Mutating a minibinder against a Bradyrhizobium DUF6894 protein

The target is a DUF6894 domain-containing protein from Bradyrhizobium.

Target sequence: MALYYFDTRDNDYFVPDDIGVEIATFDQVKLAASQAMADFAKDVLPGSVVRILSIEVRDSSGPVLRVVLRFEIEHQLAH

Starting binder sequence: MERLSRDDLRRYVRLILKAAGAYDLVYAVQVMPFRLRIYEEPDHYIVKFDVNGNRVAVVLRPEGDRVRADMTVRFADGSVLEASDSFPLRRR

The two are predicted to dock like this:
């Protein structure tokens, strides 16, 4: 078990995680971060045209994983 | 009672969820801060939210230099988790 912190970034809006959770393996950290990104995207992307989301995971030694989602609706014009 | 900001309330909700071992809900509160329904009463706050079919309700009572938290989670499968704890009151 190690303590991991899941900071979030939504464009320029950063929310640090000052609580953290204990997770047993790094594979479980990757799954948790991926799942957190899916929840994040579902919550904020509807109605967006351009958005950059990240979940930035760190432990006591510093950053260990970054999950990034770059979202864009591109309107396709014939001319 | 001592007044708590939305960020304070979110923090205490995450603390009681962590204390109860509901770790996937701790992440959910971190990424969805705008979905918390907050009700202020004269001596406590009620914080409610729904995520993935789970319904969470937390009563937060500032009492002296601590905040008492009483939580109920009603999971999508019908099961119920109840937890209570207290945490140091955070001064801004």
């Amino acid at each position: 078990m190690a303590l991991y912190y899941f900071d979030t970034r939504d464009n320029d809006y950063f929310v640090p995680d000052d609580i953290g959770v204990e997770i047993a393996t790094f594979d479980q950290v990757k799954l948790a971060a991926s799942q957190a990104m899916a929840d994040f995207a579902k919550d904020v992307l509807p109605g967006s045209v351009v958005r950059i989301l990240s979940i930035e995971v760190r432990d006591s030694s510093g950053p260990v994983l970054r999950v990034v989602l770059r979202f864009e609706i591109e309107h396709q014009l014939a001319h | 009672m001592e007044r708590l900001s939305r960020d304070d309330l979110r923090r205490y909700v995450r603390l009681i969820l962590k204390a109860a071992g509901a770790y996937d809900l701790v992440y959910a509160v971190q990424v969805m801060p705008f979905r918390l329904r907050i009700y202020e009463e004269p001596d406590h706050y009620i914080v409610k939210f729904d995520v993935n079919g789970n319904r969470v309700a937390v009563v937060l009572r500032p009492e002296g230099d601590r905040v008492r938290a009483d939580m109920t989670v009603r999971f999508a499968d019908g099961s119920v988790l109840e937890a209570s704890d207290s945490f140091p009151l955070r001064r801004r």

All structures and binding outcomes here are computed predictions, not lab measurements.

1. The binder is modified through R10→L and K18→A, and its predicted affinity falls. In the starting design, binder R10 only grazes target V15, while binder K18 hydrogen bonds to the backbone of target I19 and G20. A methyl side chain cannot make those bonds, so K18→A is the likelier culprit, though the candidate has no reliable pose to check. The starting design remains the current lead.

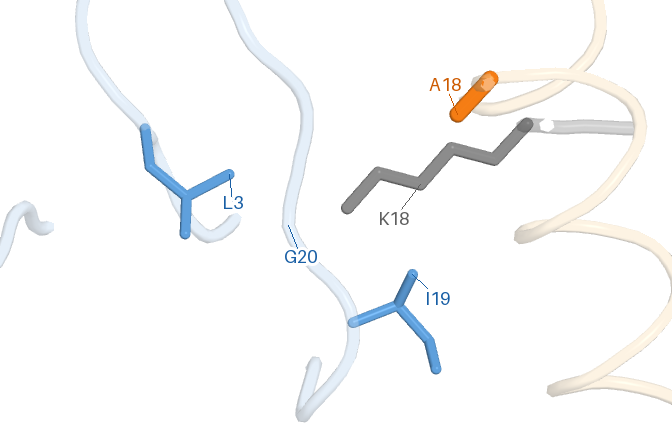
K18→A near target L3, I19 and G20, with the old side chain gray, the new one orange and target residues blue. The close-ups each come from a single predicted structure, whose polar contacts are dashed; a bond that most other predictions lack is treated as absent in the text.

2. With R11→G and K18→R, predicted affinity is diminished versus the current lead. Glycine gives up binder R11's salt bridge to target D18 and its packing against target I19, and may also loosen the first helix. Arginine keeps the charge at binder position 18, but without a dependable complex it is unclear whether the backbone hydrogen bonds survive.

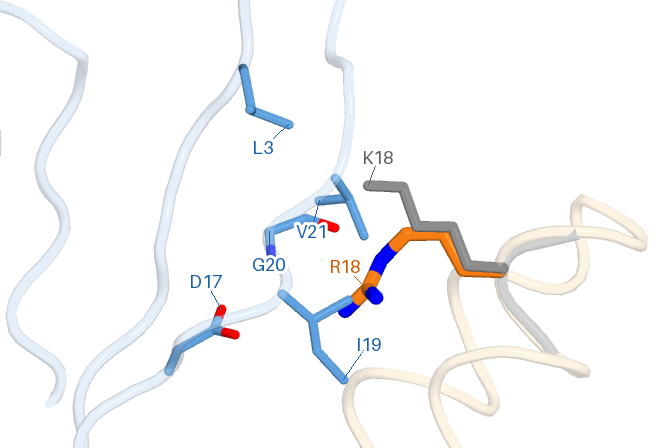
K18→R, overlaid on the earlier design's pose, with target L3, D17, I19, G20 and V21.

3. If M32→A and R35→H go in, the current lead is expected to remain the better binder. Both original loop residues rest against target D43, and binder R35 also forms a salt bridge with it. The candidate's placement is uncertain, but alanine and a mostly neutral histidine probably lack the reach and charge to hold that aspartate.

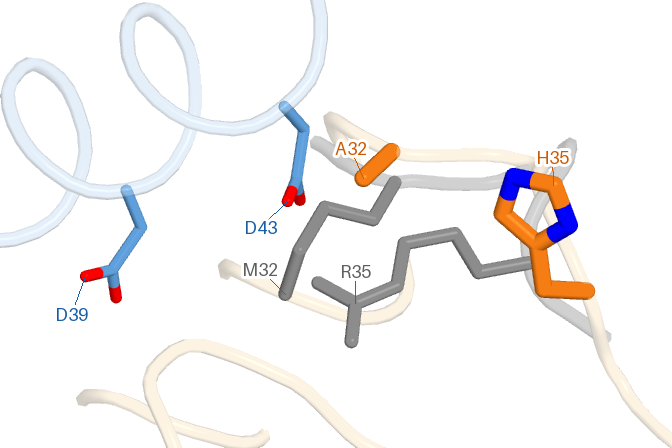
R35→H and M32→A beside target D39 and D43.

4. Predicted affinity following R11→W and V31→R turns out lower. Tryptophan cannot reproduce binder R11's salt bridge to target D18, and binder V31, on the second helix, normally sits against target D39 and F40. A long, charged arginine may fit poorly beside that phenyl ring, though no trustworthy pose emerges to show it.

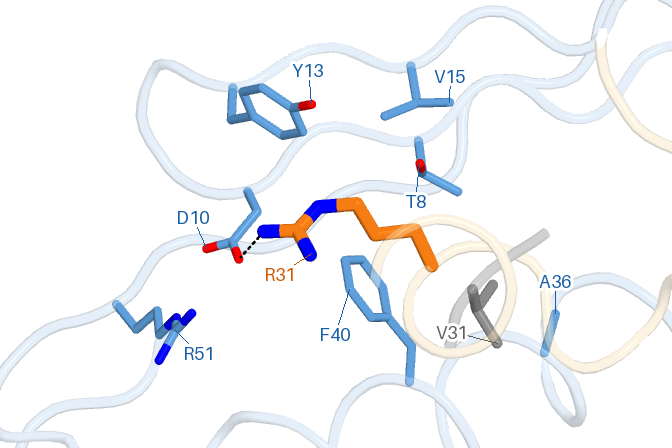
V31→R among target T8, D10, Y13, V15, A36, F40 and R51.

5. Here's what V26→L and Y27→I do to this binder: they raise predicted affinity greatly. Binder L26 keeps the contact with target V21, and binder I27 still meets target F6 and V21 without reaching A32. Elsewhere, binder R14 takes over from binder R90 in pairing with target D18, and binder K18 and Q30 gain packing on target I19 and F6, respectively. The aliphatic pair plausibly lets the helices settle better against this hydrophobic patch. Both mutations enter the current lead.

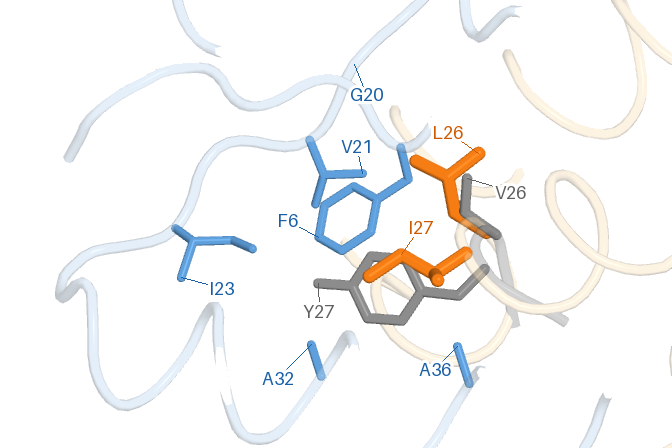
Y27→I and V26→L with target F6, G20, V21, I23, A32 and A36.

6. The next changes are L26→I and I27→Y, and predicted affinity falls sharply. They replace the binder pair covering target F6 and V21, and the complex can no longer be modelled with confidence. Restoring tyrosine largely reverses the previous candidate, which suggests that isoleucine suits binder position 27 better, although position 26 also changes both times.

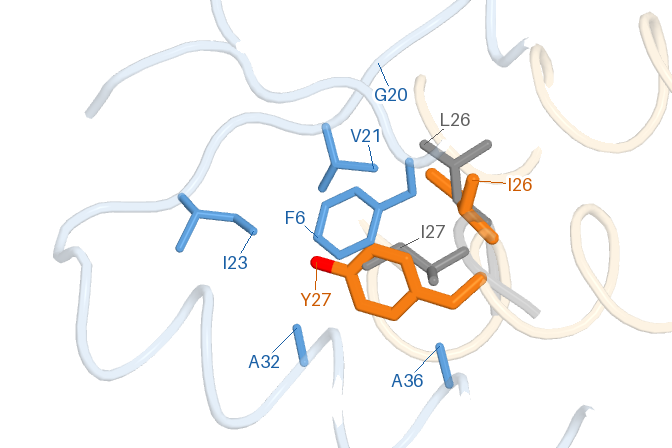
I27→Y and L26→I with target F6, G20, V21, I23, A32 and A36.

7. For L15→G with N52→T, computed affinity is far below the current lead's. Glycine leaves target I19 almost untouched where leucine packed, and binder R11 loses its contact with that residue too. Binder T52 merely brushes target D39, where asparagine made a hydrogen bond. Either loss could matter, as could placing flexible glycine in a helix.

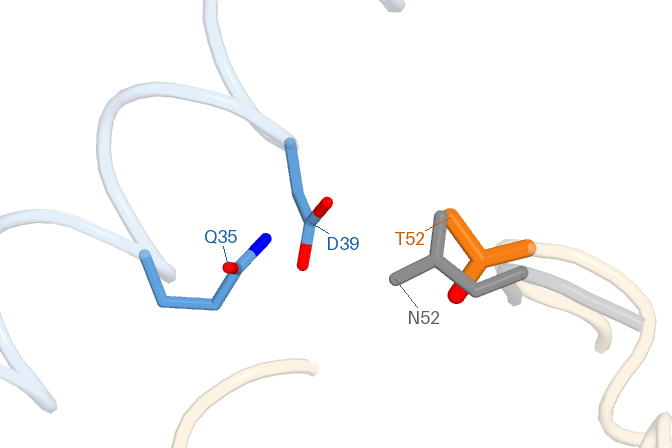
N52→T next to target Q35 and D39.

8. Put in L26→W and Q30→T, and the current lead is predicted to be the much better binder. Binder Q30 hydrogen bonds to the backbone of target F6, V15 and P16 and lies against target F6 and D17. Threonine is probably too short for that job, and tryptophan may crowd target V21. Neither idea can be checked against a reliable pose.

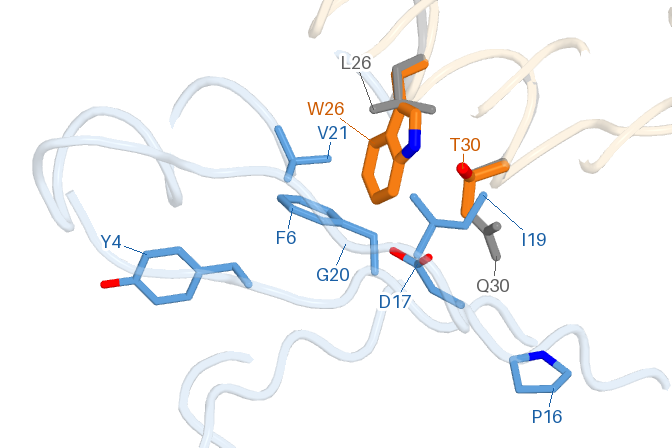
Q30→T and L26→W, overlaid on the earlier design's pose, with target Y4, F6, P16, D17, I19, G20 and V21.

9. Modelled affinity after V31→M and F34→Y comes out much lower. Binder M31 touches target T8, F40 and I55 just as valine does, but binder Y34 leaves target F40, D43 and V44 for Y13. Binder K18 loses its hold on target I19, binder I27 loses target V21, and binder D24 comes near the like-charged target D39. One reading is that the larger side chains nudge the whole binder out of position.

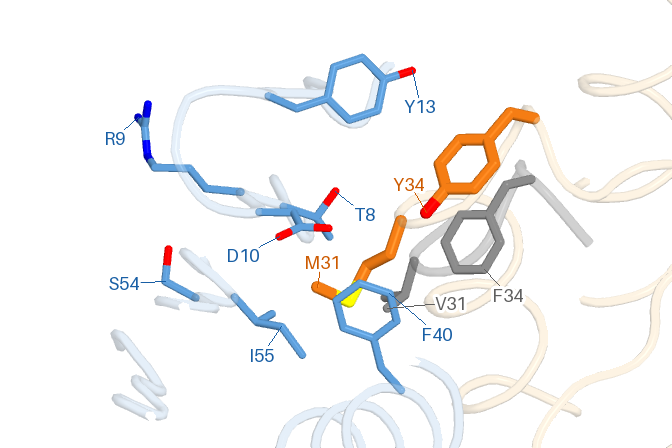
V31→M and F34→Y with target T8, R9, D10, Y13, F40, S54 and I55.

10. What Q30→E and V31→A do is lower predicted affinity steeply, leaving no convincing bound arrangement. Glutamate matches glutamine's length but lacks its amide hydrogen-bond donor, and would put a negative charge beside target D17. Alanine probably underfills the space binder V31 occupies among target T8, F40 and I55.

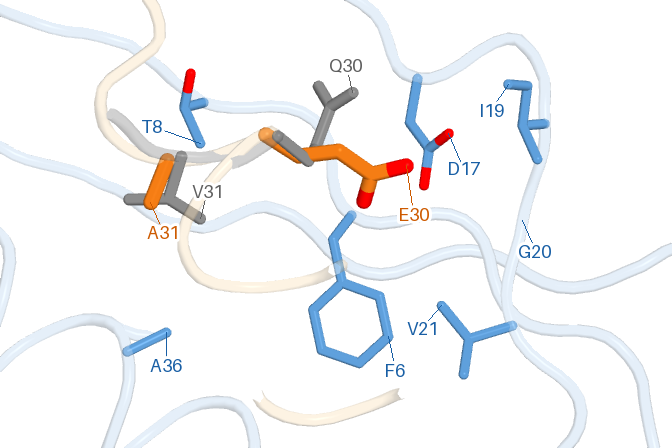
Q30→E and V31→A, overlaid on the earlier design's pose, with target F6, T8, D17, I19, G20, V21 and A36.

11. The binder takes L15→I and N52→L, and its expected affinity drops a long way. Binder I15 still packs against target I19, but binder L52 cannot hydrogen bond to target D39 and hardly contacts it. Losing that polar partner is a reasonable explanation, though binder K18 and V31 also lose packing with target I19 and I55, respectively.

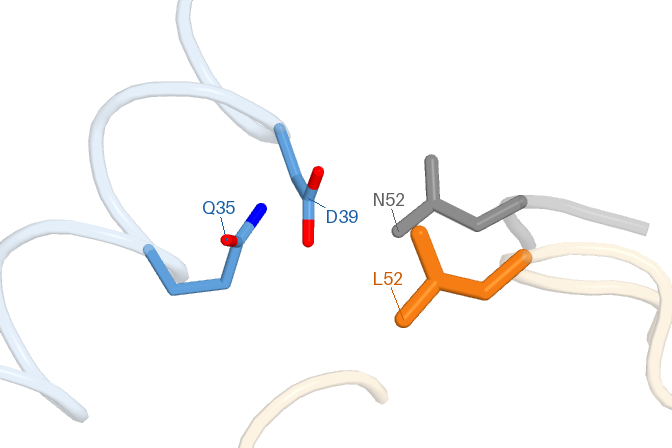
N52→L next to target Q35 and D39.

12. With R11→H and F34→I, predicted affinity is reduced relative to the current lead. Binder H11 stays on target I19 but drops the salt bridge to target D18. Binder I34 finds no consistent partner, although binder P33 picks up target D43 and V44. Binder M32 and R35 also lose packing, so the cost may be spread across the helix and the loop.

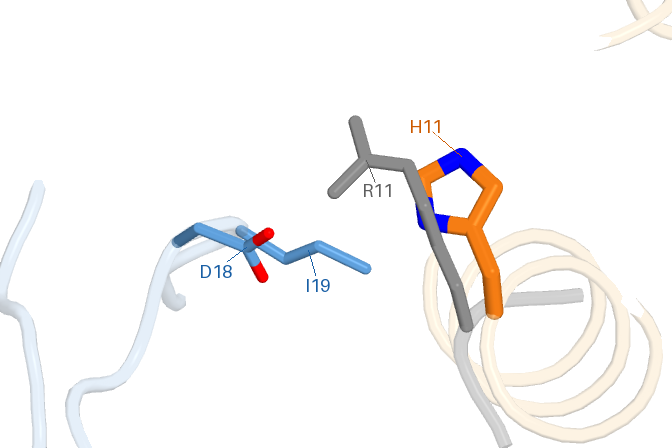
R11→H beside target D18 and I19.

13. If R14→V and Q30→N go ahead, the current lead wins on predicted binding by a wide margin. Valine cannot replace binder R14's salt bridges to target D17 and D18. Asparagine keeps the amide of binder Q30 but is one carbon shorter, so it may fall short of the target backbone. The pose is too uncertain to say which matters more.

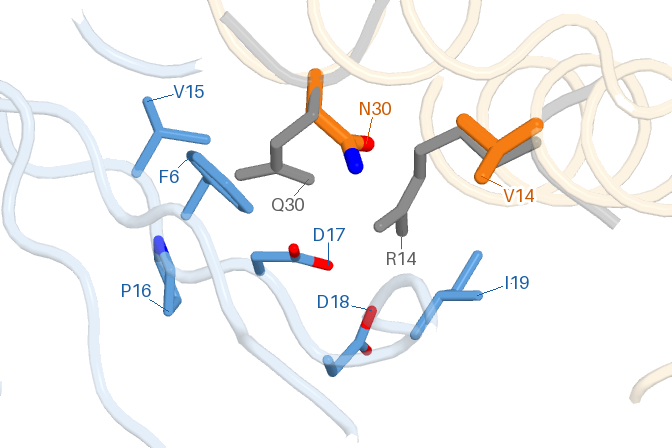
Q30→N and R14→V with target F6, V15, P16, D17, D18 and I19.

14. Computed affinity following L26→A and F34→M turns out about unchanged. Binder A26 only skims target V21, and binder M34 keeps no steady hold on target F40, D43 or V44. The contacts don't explain why this costs so little, but apparently neither binder L26 nor F34 is essential. The current lead stays as it is.

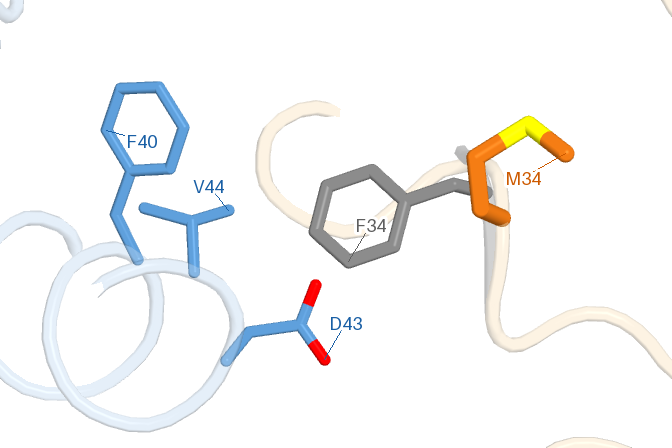
F34→M near target F40, D43 and V44.

15. Here's the effect of R11→Y and F34→R: they raise predicted affinity. Binder Y11 lies against target D18 and I19, and although it cannot form a salt bridge, binder R90 regains one with target D18. Binder R34 trades phenylalanine's packing for a salt bridge to target D10, despite approaching the positive target R51. Ring packing, the new charge pairs or both may account for the gain. Both mutations join the current lead.

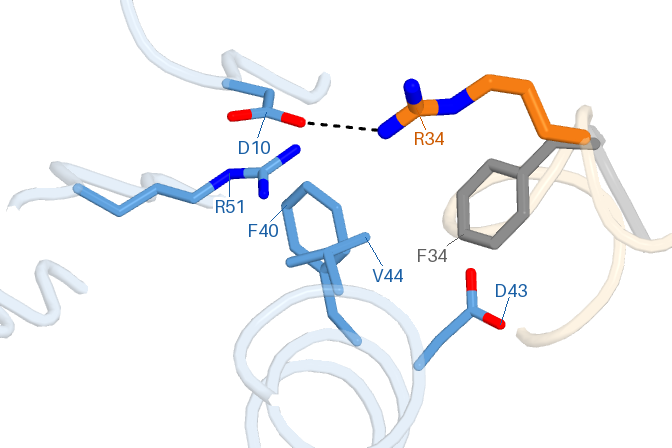
F34→R with target D10, F40, D43, V44 and R51.

16. The binder is next modified through Y23→N and N52→R, and its predicted affinity rises. Binder N23 keeps the contact with target V21 and adds a hydrogen bond to the backbone of target E22. Binder R52 turns the hydrogen bond with target D39 into a salt bridge and also lies against target Q35. Both changes look helpful, seemingly outweighing some lost packing by binder V31 and M32, and both are carried forward.

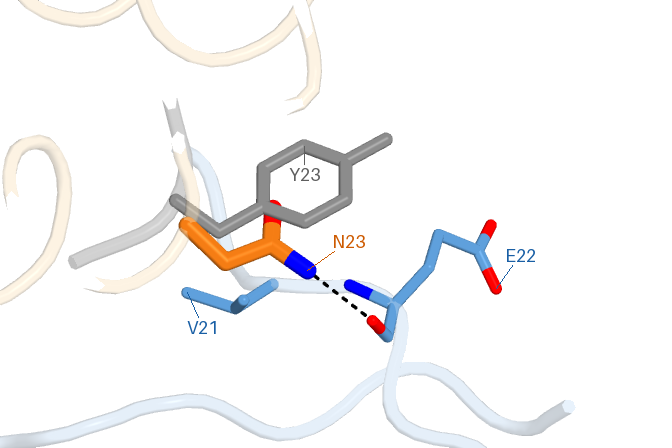
Y23→N beside target V21 and E22.

17. For L26→W with V31→F, modelled affinity is greatly diminished versus the current lead. Each ring touches more of the target: binder W26 spans I19, G20 and V21, and binder F31 adds I55 to T8, A36 and F40. However, binder Q30 loses its packing on target F6, and binder M32 comes off target D39 and D43. The extra bulk probably props neighboring residues away from their partners.

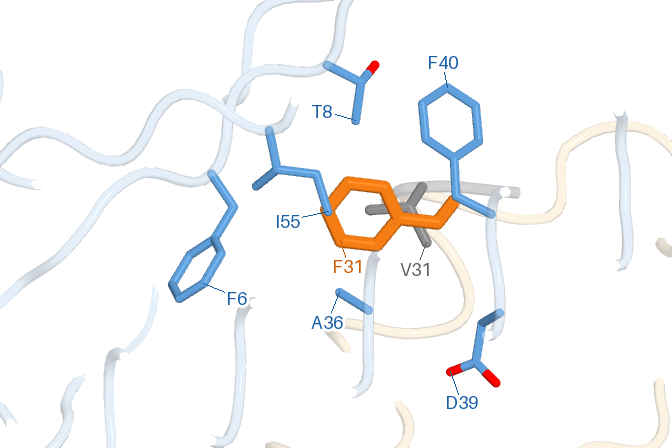
V31→F among target F6, T8, A36, D39, F40 and I55.

18. Add A28→K and V51→R, and the current lead is expected to bind far better than the result. Both binder positions go from scarcely touching target D39 to forming salt bridges with it. Binder R52 already serves that aspartate, and now loses its packing on target Q35, while binder Q30 loses packing on target F6. Crowding positive charges around one carboxylate may cost more than the new pairs return.

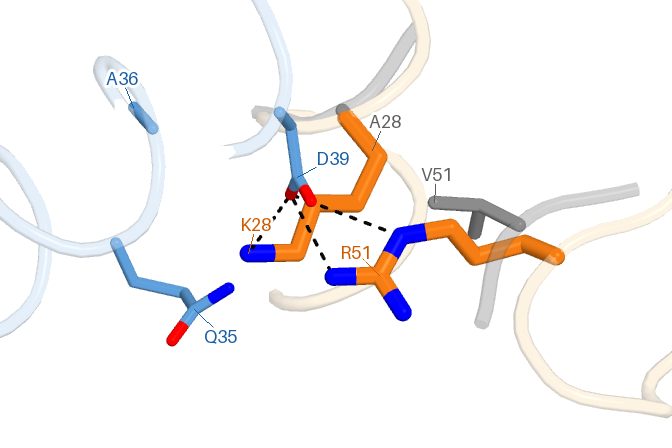
A28→K and V51→R with target Q35, A36 and D39.

The best design overall is candidate 16, which carries R11→Y, Y23→N, V26→L, Y27→I, F34→R and N52→R and is predicted to bind far better than the starting design.

Final binder sequence: MERLSRDDLRYYVRLILKAAGANDLLIAVQVMPRRLRIYEEPDHYIVKFDVRGNRVAVVLRPEGDRVRADMTVRFADGSVLEASDSFPLRRR

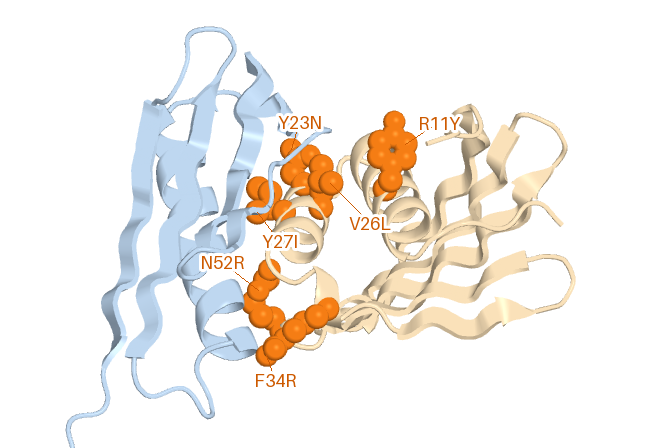
The final complex, with the target pale blue, the binder pale orange and side chains that differ from the start as orange spheres.

So what does this target want? Every candidate pairs two mutations, so preferences at single positions are inferences. Over target F6, I19 and V21, the predictions favor medium-sized aliphatic side chains, supplied by binder L15, I27 and L26, though alanine appears tolerable at 26. Against target T8, A36 and F40, they favor a compact valine at binder position 31.

For the target's exposed backbone, they favor hydrogen-bond donors of suitable length: binder K18, N23 and Q30. For its aspartates, they favor well-spaced arginines, with binder R14 on D17 and D18, binder R90 on D18, binder R52 on D39, and binder R35 on D43, supported by binder M32. Tyrosine at binder position 11 with arginine at 34 is also favored, although R34 is not among the final model's main contacts.

The predictions argue against glycine in the binder's first helix, tryptophan at 26, tyrosine at 27, a shorter or acidic residue at 30, a larger or smaller one at 31, and threonine or leucine at 52. They also disfavor piling extra positive charges around target D39, a reminder that added contacts need not improve predicted binding.